The target is the SAV-6107-like HEPN domain-containing protein from Tessaracoccus.

Target sequence: MATTDPTPRPADRYVHAHRQAEQVALKVISASPRRFRGRHDVWELLGLVAPELGEWASFFGYLSTRVEVAAAGEHAIISAREADDLARDLERFCVDAARRVRRVGERGAS

Starting nanobody, numbered sequentially along the chain: DVQLQESGGGLVQAGGSLRLSCAASGSIRSFDFMGWWRQAPGKEREFVARIFDDGSTLLADSVKGRFTISIDSAENTLALQMNRLKPEDTAVYYCFAYRDGFYWGQGTQVTVSS

Co-folded model of the target and the binder:
């Protein structure tokens, strides 16, 4: 099991927040009855199944390249402020995603 | 209900400048953050810039150094100053704001001719 660094770098916090957002997106996609053929990235799929989350999908998708660079070792490109901001973005996204899943569950109760 | 209205779009030559504005129906300070997206014909939406309620900003790498995002609390508007415009900046620009979900405007067209 990977443990947190005693003094986690902003880049590590940033990458972790983005990965958590990916997991939330996958849960939203999995809850949807829609299916798509072919290869799609998670953010493209999120926007297709849940258009009301489309801004989040575009935003997290936009960040993917920056996340990859940080994860590959370019830690200095991510400031502490950026890491804090993304952690708050994740919280907001989780609230919005939970609202979407709740709404789908209500519709399916028919 | 929050309404956002963009203005300031138009036709401009490459190298020129343009200033977009976004007016909000309620207090602009009530949002966690506001910003701009753009979408060129046949392309996916692209993040441009956002500004948080504490004044900190994030700009896309493609516009960093050329665009500036700001809030005018007295005018209750969000602005995007676009300098050294390039043909690839041609798009419909959408204002957005976040408060327990996103609100967005109808968009304003920016066309940069070569």
């Amino acid at each position: 099991m990977a443990t947190t660094d005693p003094t986690p770098r902003p880049a590590d916090r940033y990458v972790h927040a983005h990965r958590q957002a990916e997991q939330v997106a996958l849960k939203v996609i999995s809850a949807s009855p829609r299916r798509f053929r072919g290869r799609h990235d998670v953010w493209e799929l999120l926007g297709l199944v849940a258009p009301e989350l489309g801004e989040w999908a575009s935003f997290f998708g936009y960040l993917s390249t920056r996340v990859e660079v940080a994860a590959a070792g370019e830690h200095a490109i991510i400031s502490a402020r950026e890491a804090d901001d993304l952690a708050r973005d994740l919280e907001r996204f989780c609230v919005d995603a939970a609202r979407r899943v709740r709404r789908v569950g209500e519709r399916g109760a028919s | 209900d929050v309404q956002l209205q963009e203005s300031g779009g138009g036709l401009v030559q490459a190298g020129g400048s343009l200033r977009l504005s976004c007016a909000a129906s309620g207090s602009i300070r009530s949002f966690d953050f506001m910003g701009w997206w753009r979408q060129a014909p046949g392309k996916e939406r692209e993040f441009v810039a956002r500004i948080f309620d504490d004044g900190s900003t994030l700009l896309a790498d493609s516009v960093k150094g050329r665009f500036t995002i700001s809030i005018d609390s007295a005018e209750n508007t969000l602005a995007l100053q676009m300098n050294r415009l390039k043909p690839e900046d041609t798009a419909v620009y959408y204002c957005f704001a976040y408060r327990d979900g996103f609100y967005w405007g109808q968009g304003t067209q920016v066309t940069v001719s070569s």

Every structure and verdict on binding here is a prediction about the interface, untested by experiment.

What happens when the starting binder, our first reference, takes the swaps D32N+Y98W? Its Asp32 forms a salt bridge with target Arg92, while its Tyr98 lies against target Trp56 and Arg92 and hydrogen-bonds to Asp96.

The variant ranks far lower. It has no reliable pose, so its contacts are unknown. Tryptophan is bulkier than tyrosine and lacks the hydroxyl that suits Asp96, a possible cause, though either swap could contribute.

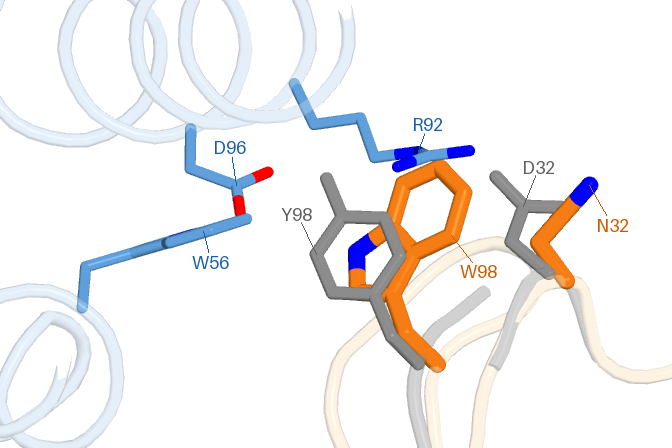
Y98W and D32N beside target Trp56, Arg92 and Asp96, with old side chains gray, new ones orange and target residues blue. The close-ups each come from a single predicted structure, whose polar contacts are dashed; the text follows the consensus of the predictions, so the two can differ.

How does F33Y+L59Y+F102L fare? Binder Phe33 rests on target Trp56 and Arg92, binder Leu59 grazes target Tyr62, and binder Phe102 covers target Glu55 and Trp56.

Computed binding drops sharply, and the binder cannot be placed with confidence. Leucine may cover less surface than the ring at 102, or the added hydroxyl at 33 may not fit.

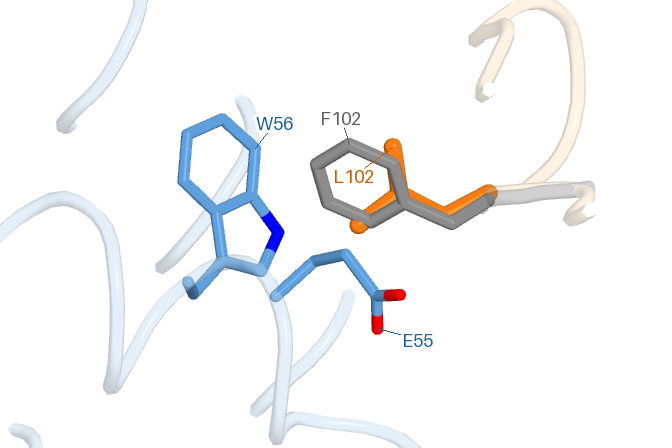
F102L next to target Glu55 and Trp56.

What does F52H+S56W+T57I do? In the binder's CDR2 loop, Phe52 touches target Asp85, Ser56 hydrogen-bonds to target Arg81, and Thr57 has no lasting contact.

This variant ranks far higher and becomes the reference. His52 still touches Asp85, Ile57 stays out of steady contact, and the binder's new Trp56 spreads across target Arg81, Glu82 and Asp85. A broad indole ring can cover the carbon portions of charged side chains, which plausibly explains the gain, although the more polar histidine may also suit Asp85.

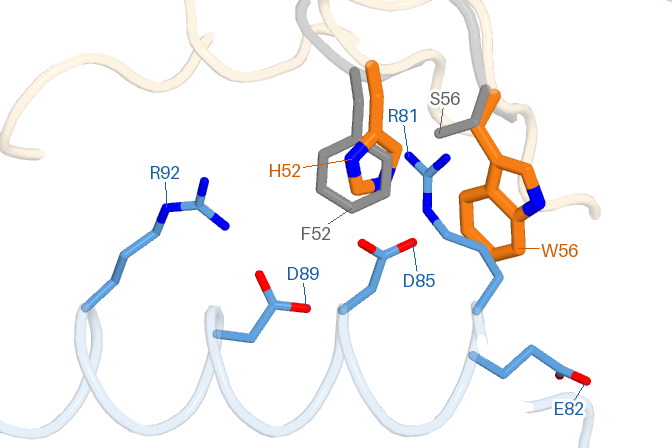
S56W and F52H among target Arg81, Glu82, Asp85 and Asp89.

Where does D54Q+Y98F rank? Binder Asp54 pairs with the charge of target Arg81, and binder Tyr98 hydrogen-bonds to target Asp96 while leaning on Trp56 and Arg92.

It falls far below the reference, with no dependable pose. Phenylalanine keeps the ring but cannot make the hydrogen bond, hinting that the hydroxyl matters. The simultaneous loss of charge at 54 prevents a firm conclusion.

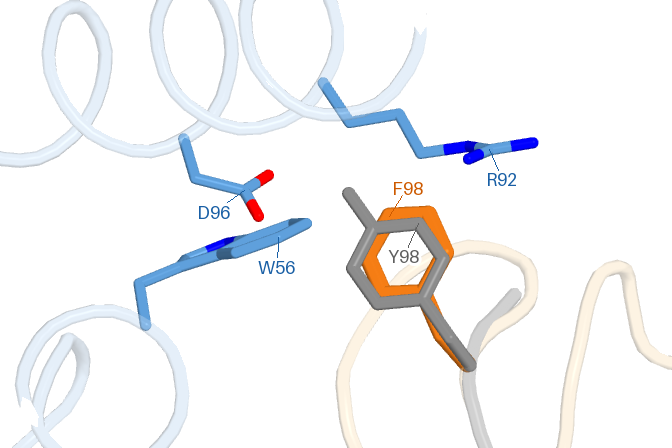
Y98F beside target Trp56, Arg92 and Asp96.

What follows from D32E+R50L? Binder Asp32 bridges to target Arg92. Binder Arg50 rests on target Phe59 and forms a salt bridge with Asp89, though it also sits near the like charge of Arg92.

Computed binding goes down steeply, and no clear pose emerges. Leucine removes the possible repulsion but also the bridge to Asp89, probably a poor trade. The longer acid at 32 may add to the cost.

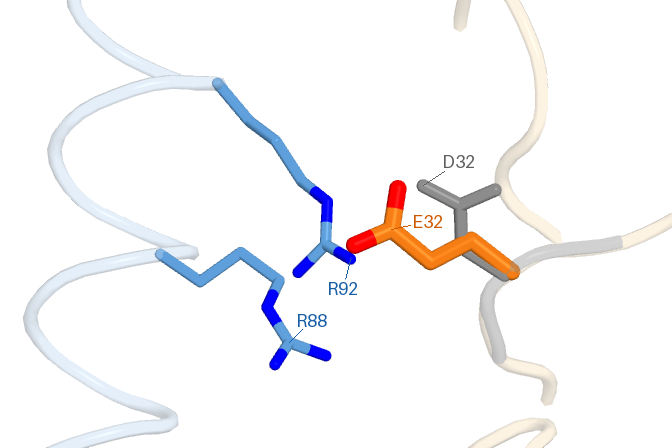
D32E near target Arg88 and Arg92.

How does the ranking respond to D54S+W56Y+D100R? Binder Asp54 pairs with target Arg81, binder Trp56 covers target Arg81, Glu82 and Asp85, and binder Asp100 just brushes target Arg99.

The variant ranks much lower. Ser54 lies against Arg81 and hydrogen-bonds to Asp85, while Arg100 finds no steady partner. Tyr56 touches and hydrogen-bonds to Glu82 but no longer covers the other two residues. That smaller footprint is a likely cost, though the charge reversal at 100 cannot be excluded.

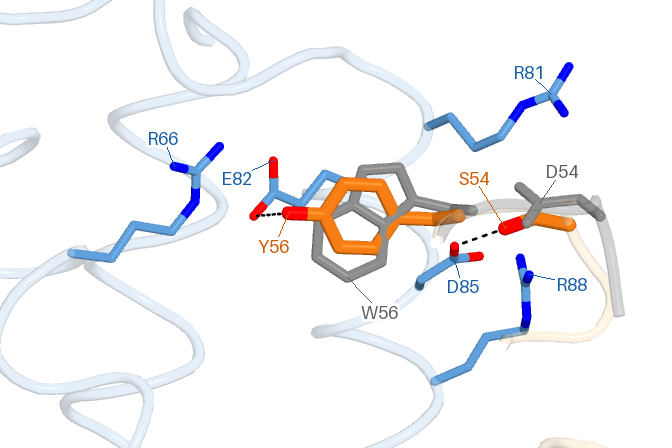
W56Y and D54S with target Arg81, Glu82 and Asp85.

What is the effect of D32N+H52S+W56S? Binder Asp32 pairs with target Arg92, binder His52 meets target Asp85, and binder Trp56 spans target Arg81, Glu82 and Asp85.

Computed binding goes down by a wide margin. Asn32 touches Arg92 without a salt bridge, Ser52 makes no consistent contact, and Ser56 reaches only Arg81. Binder Asp54 gains a bridge to target Arg88 but approaches the like charge of Asp85. Replacing two rings with serines probably leaves too much of this helix uncovered.

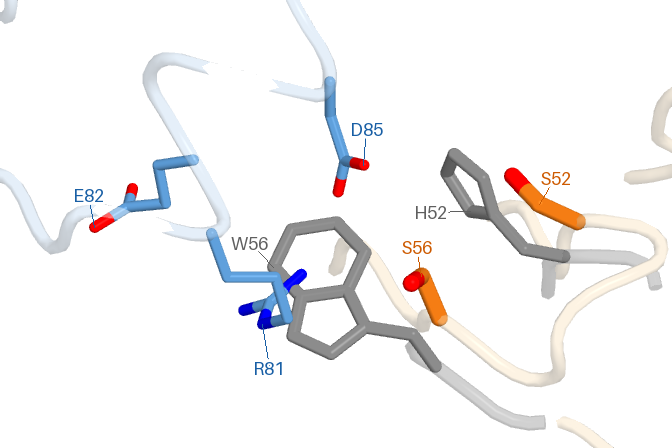
W56S and H52S facing target Arg81, Glu82 and Asp85.

How does D32S+W56K+Y98H compare with the reference? Binder Asp32 bridges to target Arg92, binder Trp56 lies over target Arg81, Glu82 and Asp85, and binder Tyr98 contacts target Trp56, Arg92 and Asp96.

It ranks far lower, and its placement is uncertain. Lysine might complement the nearby acids, but it lacks tryptophan's flat surface, and histidine may be too short to reach Asp96. These effects cannot be separated here.

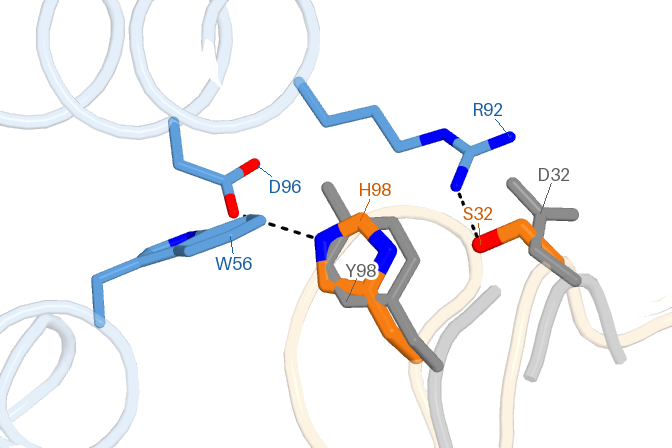
Y98H and D32S near target Trp56, Arg92 and Asp96.

What comes of F33Y+L58F? In the reference, binder Phe33 touches target Arg92, and binder Leu58 sits against target Phe59.

The result is a large fall in computed binding, without a trustworthy pose. Both swaps enlarge a side chain already in contact, so crowding is plausible. F33Y has now appeared in two lower-ranking variants, but never alone.

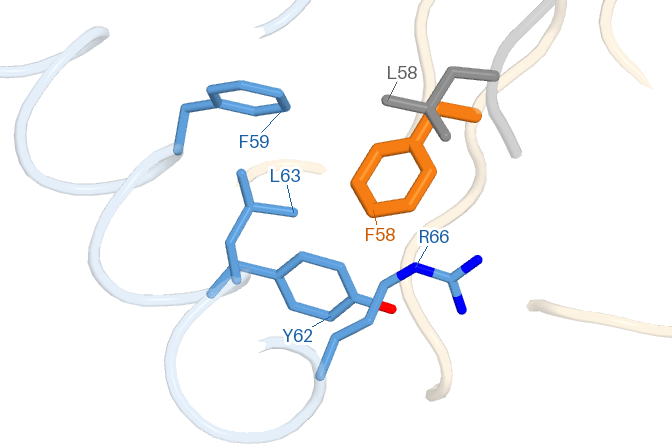
L58F among target Phe59, Tyr62, Leu63 and Arg66.

Which way does R50F+F102K move the design? Binder Arg50 contacts target Phe59 and pairs with Asp89, while binder Phe102 rests on target Glu55 and Trp56.

The variant ranks much lower and has no convincing pose. A ring at 50 could in principle meet Phe59, and a lysine at 102 could meet Glu55, but these options apparently fail to replace an existing salt bridge and aromatic contact.

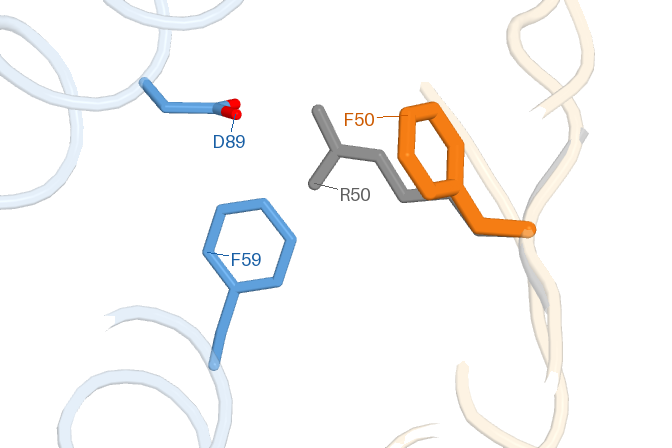
R50F beside target Phe59 and Asp89.

What about W56E+F102R? Binder Trp56 covers target Arg81, Glu82 and Asp85, and binder Phe102 covers target Glu55 and Trp56.

Computed binding falls heavily, leaving the pose unresolved. Both swaps exchange an aromatic face for a charge, and glutamate at 56 would face two acids. These sites seem to need packing despite their charged surroundings.

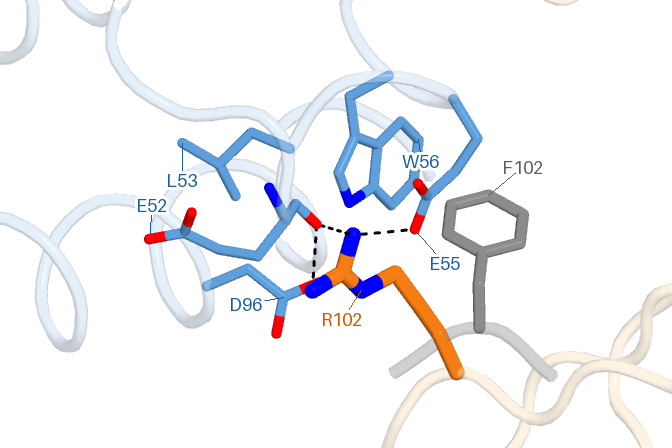
F102R with target Glu52, Glu55, Trp56 and Asp96.

Where does D54S+G101R land? Binder Asp54 has its salt bridge to target Arg81, and binder Gly101 only skims target Asp96.

It ranks higher and is carried forward as the reference. Ser54 nestles against Arg81, with a backbone hydrogen bond to it, and also hydrogen-bonds to target Asp85. Arg101 has no stable contact. Elsewhere, binder His52 gains a hydrogen bond to target Asp89, and binder Phe33 shifts from target Arg92 to Trp56 and Phe59.

A small neutral hydroxyl probably suits a site beside Asp85 better than another acid does, though Arg101 could help indirectly. The result also suggests that the earlier D54S+W56Y+D100R variant suffers from its other swaps.

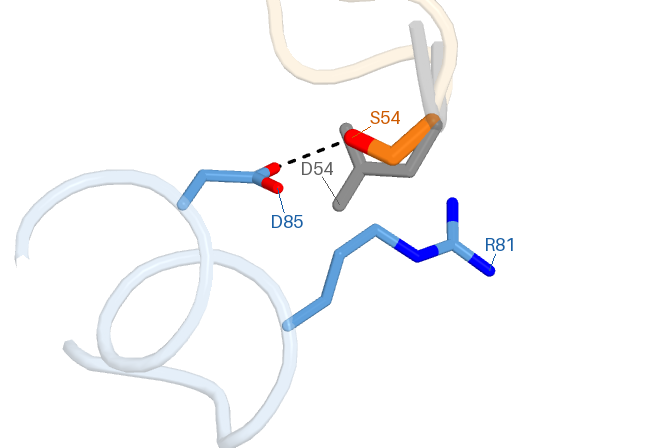
D54S beside target Arg81 and Asp85.

How does S54Y+L58P+D100T perform? Binder Ser54 bonds to target Arg81 and Asp85, binder Leu58 now contacts target Phe59, Tyr62 and Leu63, and binder Asp100 grazes target Asp96.

This one ranks far lower. Tyr54 keeps the backbone bond and reaches target Arg88 but loses the bond to Asp85. Pro58 retains only Phe59, Thr100 remains marginal, and binder Trp37 loses target Glu55 and Ser58. Thinner packing and the missing hydrogen bond are likely causes, and proline may also distort its strand.

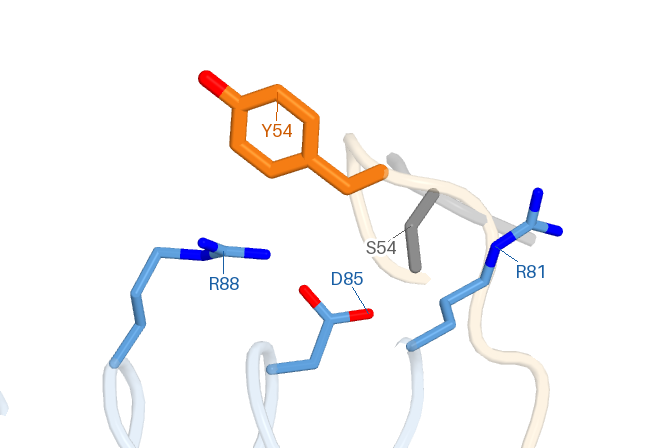
S54Y among target Arg81, Asp85 and Arg88.

What does D53S+F96L+F102Y change? Binder Asp53 bridges to target Arg88 while lying near the like charge of Asp85. Binder Phe96 and Phe102 both touch target Phe59, and Phe102 also meets target Glu55 and Trp56.

Computed binding goes down greatly, and no pose is secure. The lost salt bridge could be responsible, as could disturbed packing around Phe59, where one ring is removed and another gains a hydroxyl.

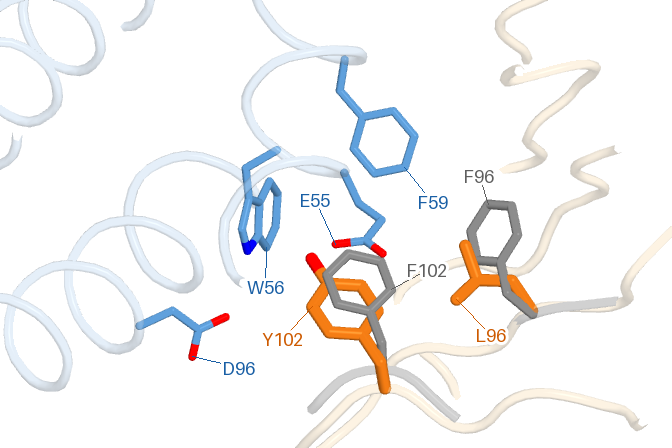
F102Y and F96L near target Glu55, Trp56 and Phe59.

How does D53Y+S54K turn out? Binder Asp53 pairs with target Arg88, and binder Ser54 hydrogen-bonds with target Arg81 and Asp85.

The variant ranks far below the reference and cannot be reliably positioned. Two large side chains may crowd this turn, and the bridge to Arg88 is again forfeited.

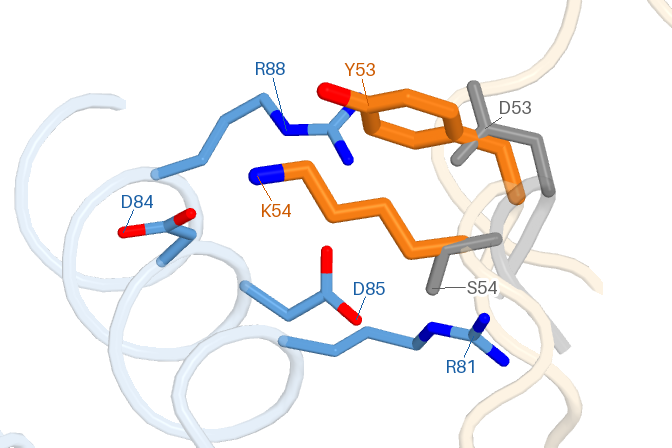
S54K and D53Y with target Arg81, Asp84, Asp85 and Arg88.

What results from R29S+D32L? Binder Arg29 has no persistent target contact, while binder Asp32 forms its salt bridge with target Arg92.

Computed binding goes up, making this the new reference. Ser29 likewise has no steady partner, and Leu32 now lies against target Arg88. Packing along the arginine's carbon chain may be worth more than the old salt bridge, though removing Arg29 could also contribute. The earlier variants with swaps at 32 may therefore owe their losses to the accompanying changes.

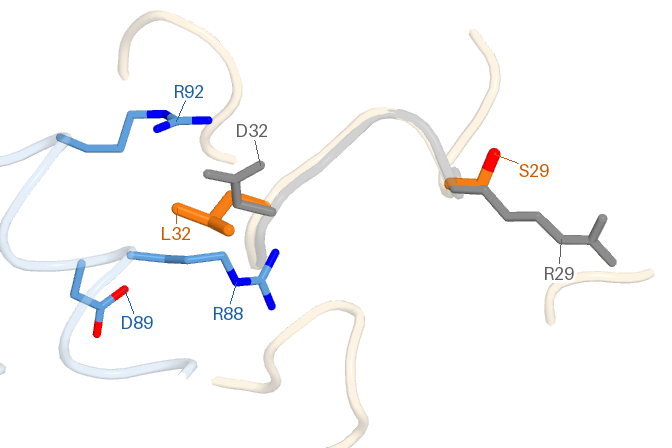
D32L and R29S with target Arg88, Asp89 and Arg92.

The best design overall carries R29S+D32L+F52H+D54S+S56W+T57I+G101R and ranks far higher than the start, with a confidently predicted interface.

Its sequence: DVQLQESGGGLVQAGGSLRLSCAASGSISSFLFMGWWRQAPGKEREFVARIHDSGWILLADSVKGRFTISIDSAENTLALQMNRLKPEDTAVYYCFAYRDRFYWGQGTQVTVSS

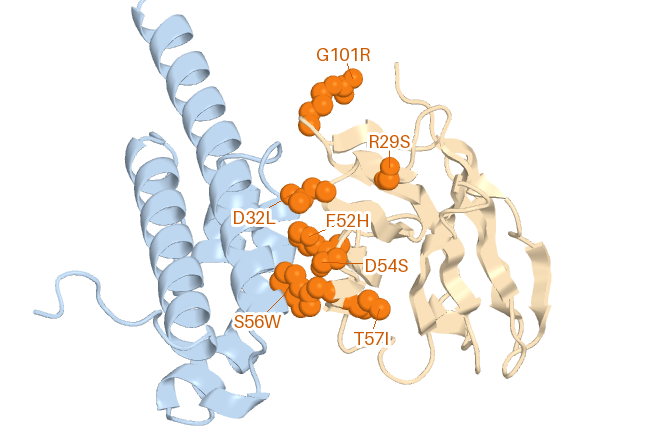
The whole final complex, with the target pale blue, the binder pale orange and side chains that differ from the start as orange spheres.

The predictions favor a binder that covers two helical surfaces. Around target Trp56, Phe59, Tyr62 and Leu63, they favor aromatic and nonpolar side chains: binder Phe33, Trp37, Phe47, Leu58, Phe96 and Phe102. Binder Tyr98 adds both a ring against target Trp56 and a hydroxyl for target Asp96.

Along the target's charged stretch from Arg81 to Arg92, they favor packing combined with well-placed polar groups. A broad tryptophan at binder position 56 covers target Glu82, Asp85, Leu86 and nearby Leu63 in the final model, and a leucine at binder position 32 meets target Arg88. Binder His52 and the small Ser54 supply hydrogen bonds, while binder Arg50 and Asp53 pair with target Asp89 and Arg88, respectively.

The predictions disfavor variants that shrink or charge binder Trp56, remove the charges at 50 or 53, put bulk at 54, or alter Phe33, Leu58, Tyr98 or Phe102, even conservatively. Because every variant combines swaps, each of these preferences is an inference from the overall pattern.